Biochemist: The target is an Smr domain-containing protein from Gemmatimonadota, or possibly one domain of it: MSKRTRGRHPAFDARDPLLDARAEAELDLHGFGAIEARSAVRAFLESWRRRKARAVVQIVTGKGKGSAGGPVLRGLVKTLLQGELRGLVAEWGLDDGEGGYRVRVR

The starting minibinder is: SLEELREELEKFKRAPEDELEEKKDEFIELLEEGGIEEREEVEDLIDNFIEDRDEFRDEGEIEETIEVMLDFIRQ

Predicted starting complex, target first:
Amino acid sequence: MSKRTRGRHPAFDARDPLLDARAEAELDLHGFGAIEARSAVRAFLESWRRRKARAVVQIVTGKGKGSAGGPVLRGLVKTLLQGELRGLVAEWGLDDGEGGYRVRVR
Amino acid sequence: SLEELREELEKFKRAPEDELEEKKDEFIELLEEGGIEEREEVEDLIDNFIEDRDEFRDEGEIEETIEVMLDFIRQ
């Protein structure tokens, strides 16, 4: 018997399109310091909001070593999405497999 | 001071999970003693640091987290 019992979205016909969507663009923060990363994320999301409302983009914070390190950039980007940049963002989710965040701009 | 803030964040790395809320409160009190207002962004950063604390391997990463906190406060 084939039965969908569990998944990221148990109501699988109402899946979160964000996690299944292909990103239209990617911002790669490898090698960025935290201050540069803050600025780059804002500019990236502002640009895409103007280009195409509701676009899905990817922000890569990395898993390896960088000037700020992976956990620093990951924490920073999450903080920005929760706070000062929330007005630019319709929804976001951690993309643990890619080492970053999948974001739908507002 | 920056040295006190760094030492407190190092304690987060070693703390048992059931002590994390108390240590967060102590860290916020340390910021307030320094004349730094608690900001929503700083609290979110602390929460995110706690969540990922096992991934912080190096003093530079802890110091950068403090710099990010200070950058939010200066805004």

Where is the site?

Structural biologist: It takes in the target's helical residues Ala34, Ile35 and Arg38, a largely helical stretch from Pro71 to Arg86, and the loop residues Gly33, Gly83 and Glu84. The starting binder cannot be placed on the target with confidence. All structures and changes in binding here are predicted, not measured.

Biochemist: Each candidate is compared with the best design so far, the parent sequence. What does D52N do, in the binder's third helix?

Structural biologist: Asp52 has no reliable contacts to describe. The replacement is expected to enhance affinity and is kept. Asn52 only grazes the target's Arg74, which explains little, though shedding a charge may suit this very acidic binder.

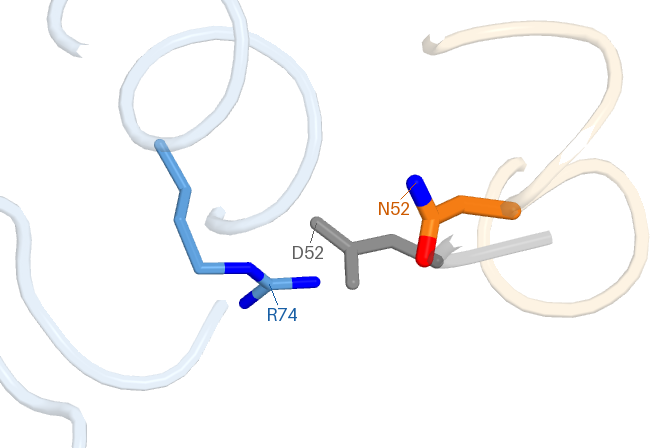
D52N beside the target's Arg74, with the old side chain gray, the new one orange and target residues blue. Throughout, dashed lines are the polar contacts of just the one model drawn; the description keeps to bonds found in a majority of the models.

Biochemist: And L45V with E55K, in the same helix?

Structural biologist: Leu45 brushes the target's Gly75, Leu76 and Thr79, while Glu55 rests on Pro71 and forms a salt bridge with Arg74. Predicted binding is much weaker, and the placement becomes uncertain. Lysine could repel Arg74 and valine has less reach, but their effects cannot be separated.

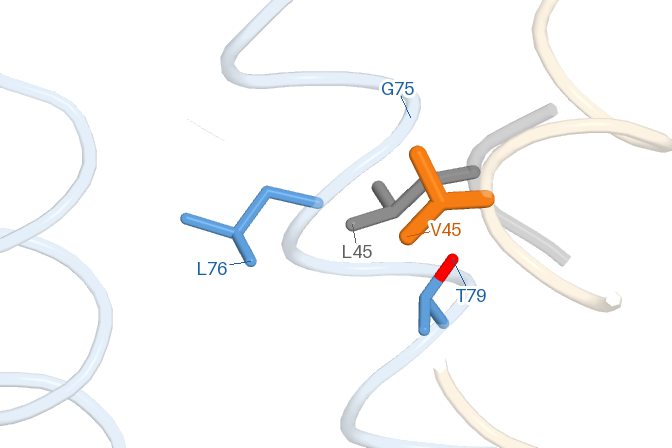
L45V laid onto the earlier pose, near the target's Gly75, Leu76 and Thr79.

Biochemist: Glu61, in the fourth helix, lies against the target's Val72. What about E61D?

Structural biologist: It is expected to reduce affinity, and no dependable binding arrangement emerges. The charge is the same, so the shorter reach may be responsible.

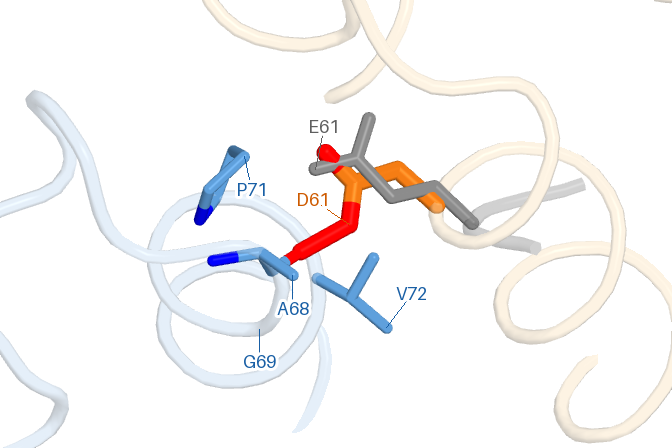
E61D with the target's Ala68, Gly69, Pro71 and Val72.

Biochemist: How does F56V fare with E64A?

Structural biologist: Phe56, in a loop, covers the target's Pro71 and Val72. Glu64, in the fourth helix, skims Gly33, Ala34, Ala68 and Val72. This candidate is expected to be a far weaker binder, with no settled position. Both side chains shrink, plausibly leaving nonpolar target surface uncovered.

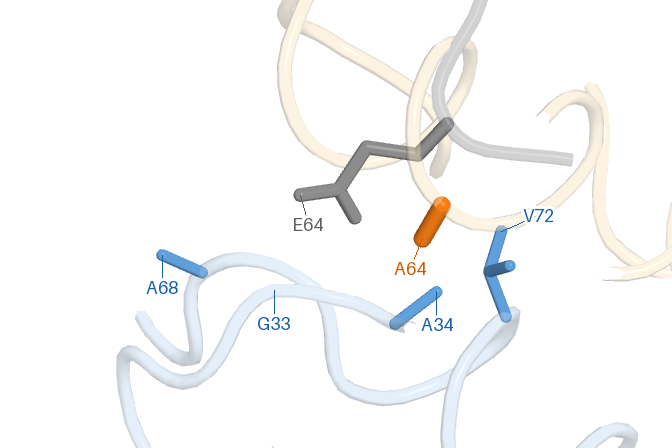
E64A with the target's Gly33, Ala34, Ala68 and Val72.

Biochemist: What if D44F, E64Q and E67Y come together?

Structural biologist: Asp44, in the third helix, meets the target's Thr79, Glu64 has those same light contacts, and Glu67 grazes Ile35. The combination is expected to hurt badly. With the docking uncertain, there is no telling whether the added rings or the lost charges matter.

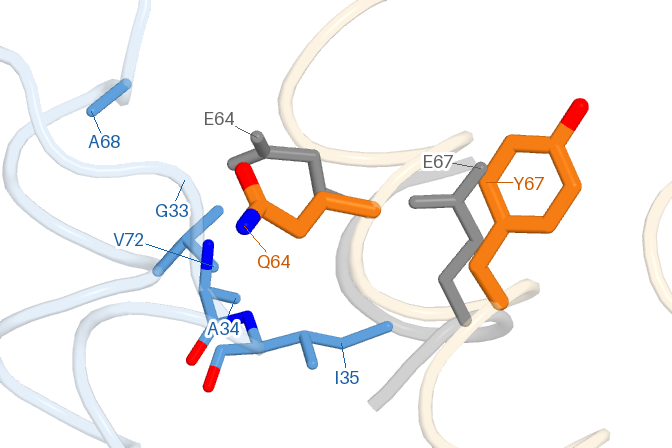
E64Q and E67Y laid onto the earlier pose, near the target's Gly33, Ala34, Ile35, Ala68 and Val72.

Biochemist: Asn48, in the third helix, lies over the target's Gly75 and hydrogen-bonds to the backbone of Pro71. What does N48D do?

Structural biologist: Predicted binding is greatly reduced, and the binder has no reliable placement. Asparagine can donate a hydrogen bond to a backbone carbonyl, whereas charged aspartate cannot. Burying a charge against the target's helix is probably costly too.

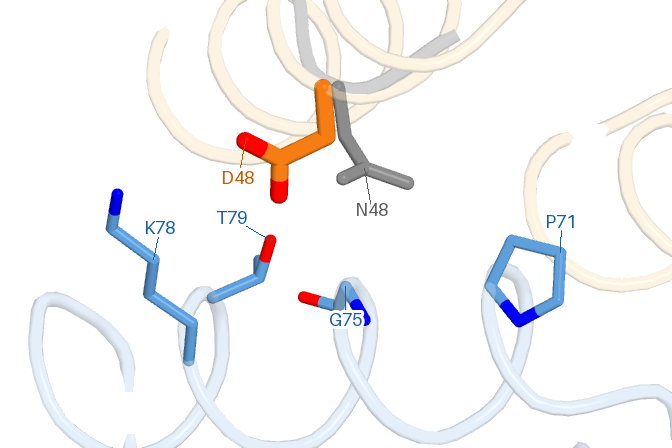
N48D laid onto the earlier pose, near the target's Pro71, Gly75, Lys78 and Thr79.

Biochemist: And D44I with L45F?

Structural biologist: Both original residues touch the target's Thr79, and Leu45 also brushes Gly75 and Leu76. Predicted binding is weaker. The complex is too uncertain to show why, though phenylalanine may fit poorly in leucine's place.

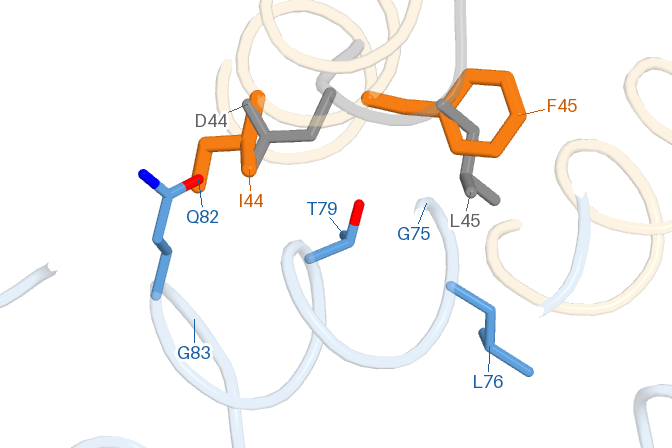
D44I and L45F with the target's Gly75, Leu76, Thr79, Gln82 and Gly83.

Biochemist: Glu67 only just reaches the target's Ile35. What happens with E67V?

Structural biologist: Predicted binding is essentially unchanged, so the parent sequence stays. Val67 does settle against Ile35, but a sensible hydrophobic contact need not bring a net gain.

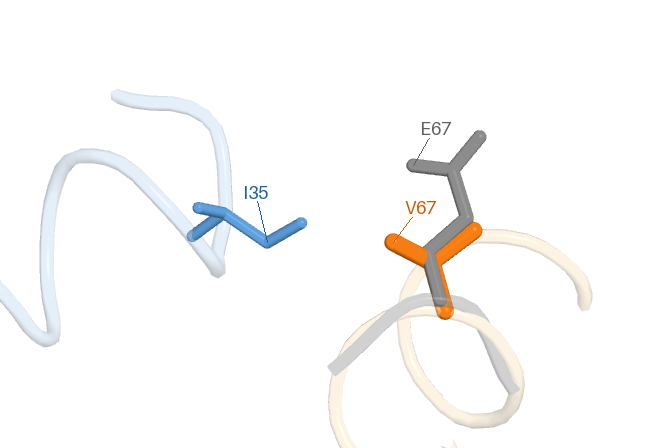
E67V beside the target's Ile35.

Biochemist: What about E40D, E55F and D71V?

Structural biologist: Glu40, in the third helix, has no consistent partner. Glu55 meets the target's Pro71 and Arg74, and the binder's Asp71, in the fourth helix, holds the target's Arg38 through a salt bridge and a backbone hydrogen bond. The set is expected to reduce affinity sharply, and the pose is unresolved. Losing the acidic partners of those arginines is a likely cause.

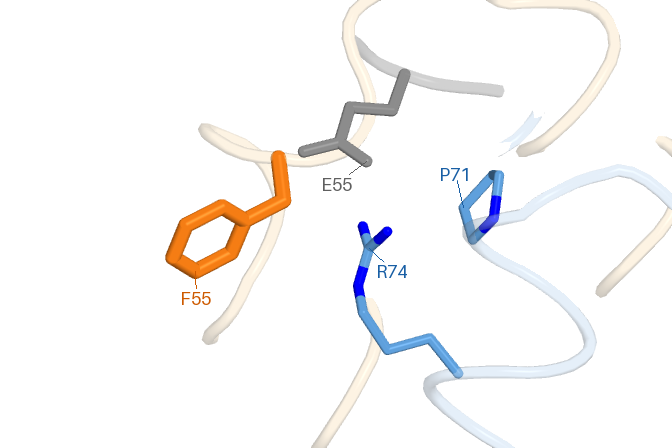
E55F laid onto the earlier pose, near the target's Pro71 and Arg74.

Biochemist: How about the loop replacements E38H and F56Y?

Structural biologist: The binder's Glu38 makes no lasting contact, and Phe56 covers the target's Pro71 and Val72. Predicted binding is much stronger, and this becomes the parent sequence. Tyr56 keeps the ring's contacts, His38 lightly touches the target's Arg38 and Glu84, and the binder's Val68 now meets Ile35. Removing an acid near Glu84 may help, as may the added hydroxyl, but neither replacement is isolated.

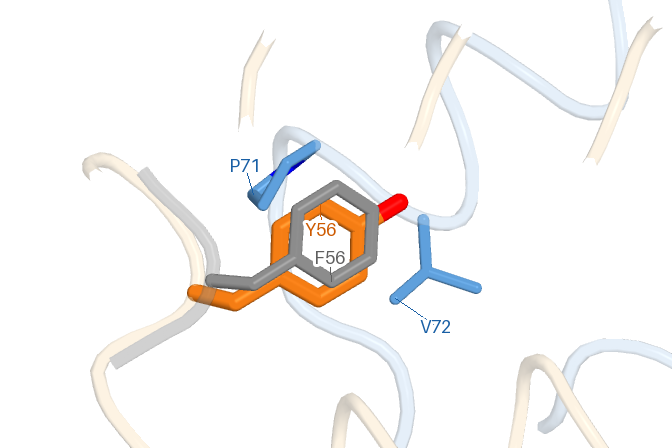
F56Y with the target's Pro71 and Val72.

Biochemist: From there, what do H38N, E61D and D71S do?

Structural biologist: His38 grazes the target's Arg38 and Glu84, Glu61 lies along Gly69, Pro71 and Val72, and Asp71 touches Ile35 while gripping Arg38. Together they are expected to hurt considerably. Asn38 has no steady partner, Asp61 trades its packing for a hydrogen bond to Gly69's backbone, and Ser71 hydrogen-bonds to Arg38 without a salt bridge. The binder's Tyr56 and Glu64 gain contacts, but Asp44 and Val68 lose packing. The new hydrogen bonds apparently cannot offset the losses.

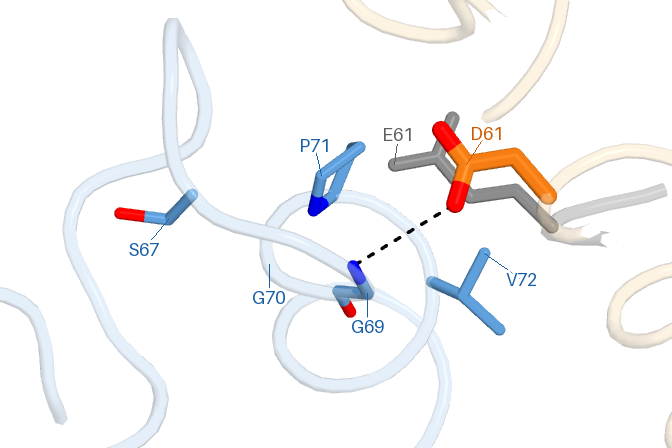
E61D with the target's Ser67, Gly69, Gly70, Pro71 and Val72.

Biochemist: And L45Y, E61F and E64I?

Structural biologist: Leu45 rests on the target's Thr79, Glu61 spans Gly69, Pro71 and Val72, and Glu64 touches Ala68 and hydrogen-bonds to Ala34's backbone. The result is expected to be a much weaker binder, without a clear docking position. The rings may crowd the interface, and isoleucine's side chain cannot hydrogen-bond.

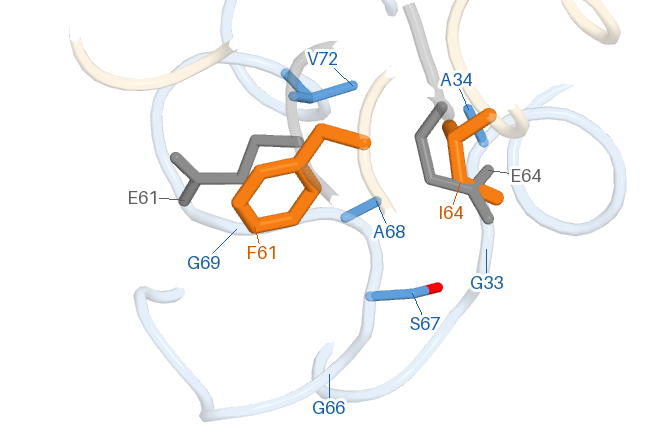
E61F and E64I laid onto the earlier pose, near the target's Gly33, Ala34, Ala68, Gly69 and Val72.

Biochemist: What comes of E17L, D44Y and T65L?

Structural biologist: Glu17, in the second helix, has no regular target contact. Asp44 touches the target's Thr79 and hydrogen-bonds to Gln82, and Thr65, in the fourth helix, skims Val72. Predicted binding is improved, and all three carry forward. Tyr44 lies against Thr79 and Gln82, and Leu65 packs against Val72 as Glu61 loses that contact. Leu17 still has no partner. Better nonpolar packing may account for the gain, though no single replacement can be credited.

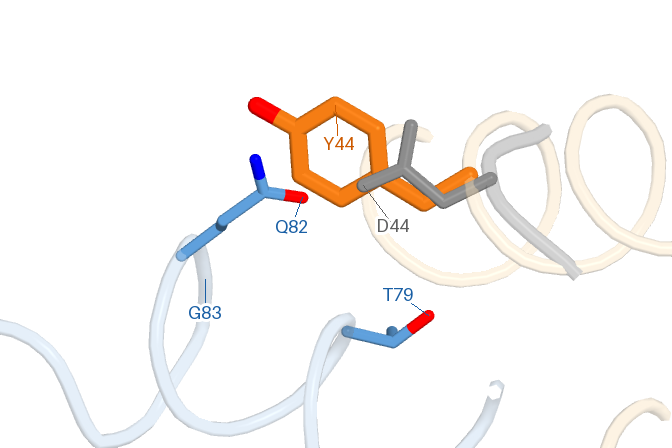
D44Y with the target's Thr79, Gln82 and Gly83.

Biochemist: What about E55Y with E67F?

Structural biologist: Glu55 still contacts the target's Pro71 and pairs with Arg74, while Glu67 brushes Ile35. Predicted binding is far weaker, and the placement is doubtful. Since valine at 67 makes little difference earlier, I suspect the lost salt bridge, although a bulky ring at 67 could also interfere.

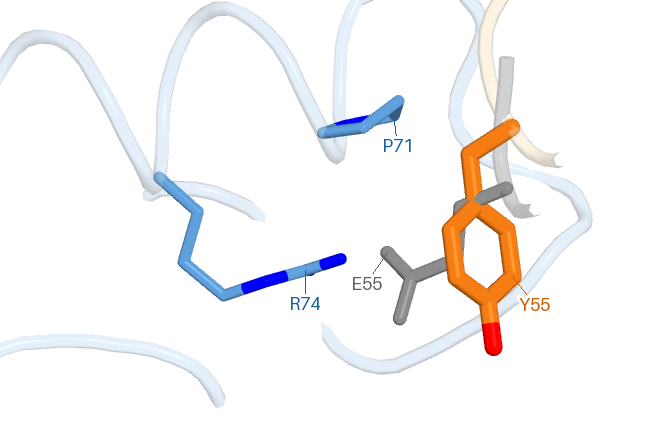
E55Y laid onto the earlier pose, near the target's Pro71 and Arg74.

Biochemist: Asn48 now sits over the target's Gly75, and Leu65 against its Val72. What do N48A and L65T do?

Structural biologist: They are expected to reduce affinity greatly, and no trustworthy arrangement remains. Alanine may leave a gap above the glycine, and threonine offers Val72 less nonpolar surface. Either could contribute.

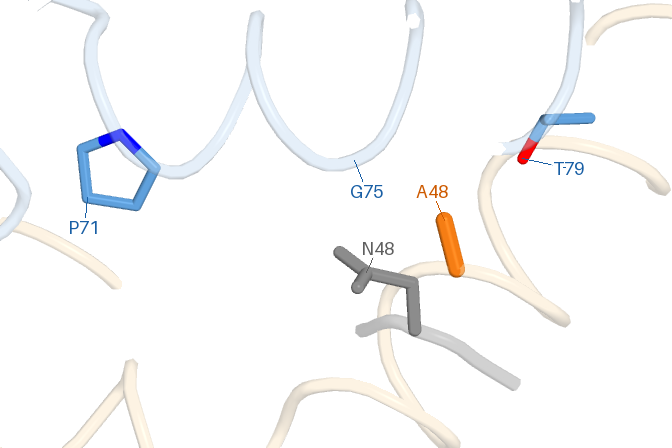
N48A with the target's Pro71, Gly75 and Thr79.

Biochemist: How do E21Q, H38N and Y44I fare?

Structural biologist: Glu21, in the second helix, has no stable partner. His38 rests against the target's Glu84, and Tyr44 against Thr79 and Gln82. Predicted binding is markedly reduced. Ile44 keeps both neighbors, but Asn38 loses its contact and Gln21 makes none. The binder's Glu41 stops packing against Glu84, and its Leu45 and Val68 leave Leu76, although its Asp71 and Phe72 gain packing against Arg38 and Thr79, respectively. The rings may help seat the whole face.

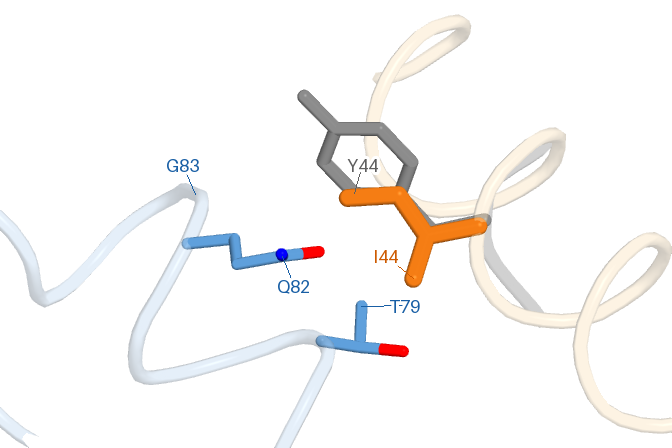
Y44I with the target's Thr79, Gln82 and Gly83.

Biochemist: And Y56V with E64V?

Structural biologist: Tyr56 covers the target's Pro71 and Val72 and now hydrogen-bonds to Pro71's backbone. Glu64 lightly touches Gly33, Ala34 and Val72. This pair is expected to hurt severely, leaving the pose uncertain. Valine supplies neither ring nor hydroxyl, but both candidates with Val56 also replace Glu64, so the cause is unsettled.

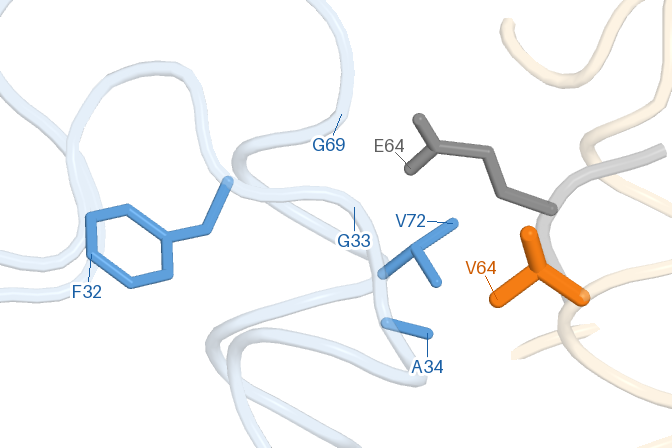
E64V with the target's Phe32, Gly33, Ala34, Gly69 and Val72.

Biochemist: What about K23Y with Q75S?

Structural biologist: Lys23, in the second helix, makes no persistent target contact, and the binder's terminal Gln75 just reaches the target's Arg38. The pair is expected to enhance affinity and is kept. Ser75 hydrogen-bonds to Arg38, perhaps because its short side chain positions an oxygen well. Tyr23 has no steady partner, but an indirect contribution remains possible.

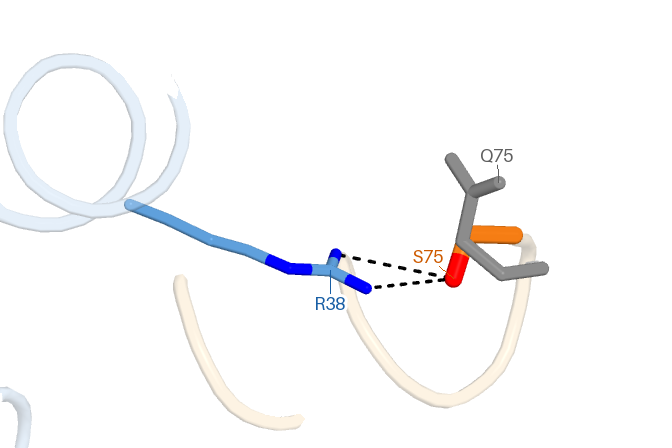
Q75S beside the target's Arg38.

Biochemist: Which design is best overall?

Structural biologist: That last candidate, carrying E17L, K23Y, E38H, D44Y, D52N, F56Y, T65L and Q75S. It is expected to be a far stronger binder than the start, and its interface is modelled with confidence.

Its sequence is: SLEELREELEKFKRAPLDELEEYKDEFIELLEEGGIEHREEVEYLIDNFIENRDEYRDEGEIEELIEVMLDFIRS

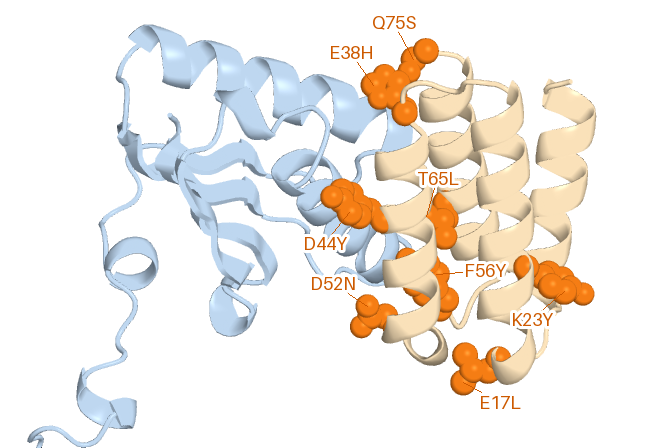
The final complex, with the target pale blue, the binder pale orange and side chains that differ from the start as orange spheres.

Biochemist: So what does this target want from a binder?

Structural biologist: The predictions favor a nonpolar center flanked by acids that meet the target's arginines. The binder's Leu45, Val68 and Phe72 gather around the target's Leu76, with Val68 also reaching Ala34 and Ile35, and Phe72 reaching Leu80. A neutral amide at binder position 48 suits the target's Gly75. Around this center, the binder's Glu55 pairs with Arg74, Glu40 with Arg86, and Asp71 with Arg38, supported by Ser75.

They also favor rings at the binder's edges: Tyr56 over the target's Pro71 and Val72, Tyr44 over Thr79 and Gln82, and His38 against Glu84, which the binder's Glu41 also contacts. Asn52, Leu65 and the glutamates at 61 and 64 are worth keeping.

The clearest things to avoid are aspartates at 48 and 61, each unfavorable on its own. The predictions also disfavor removing the acids at 55 and 71, shrinking the rings, or replacing Leu45 or Glu64, though that evidence comes only from combined replacements.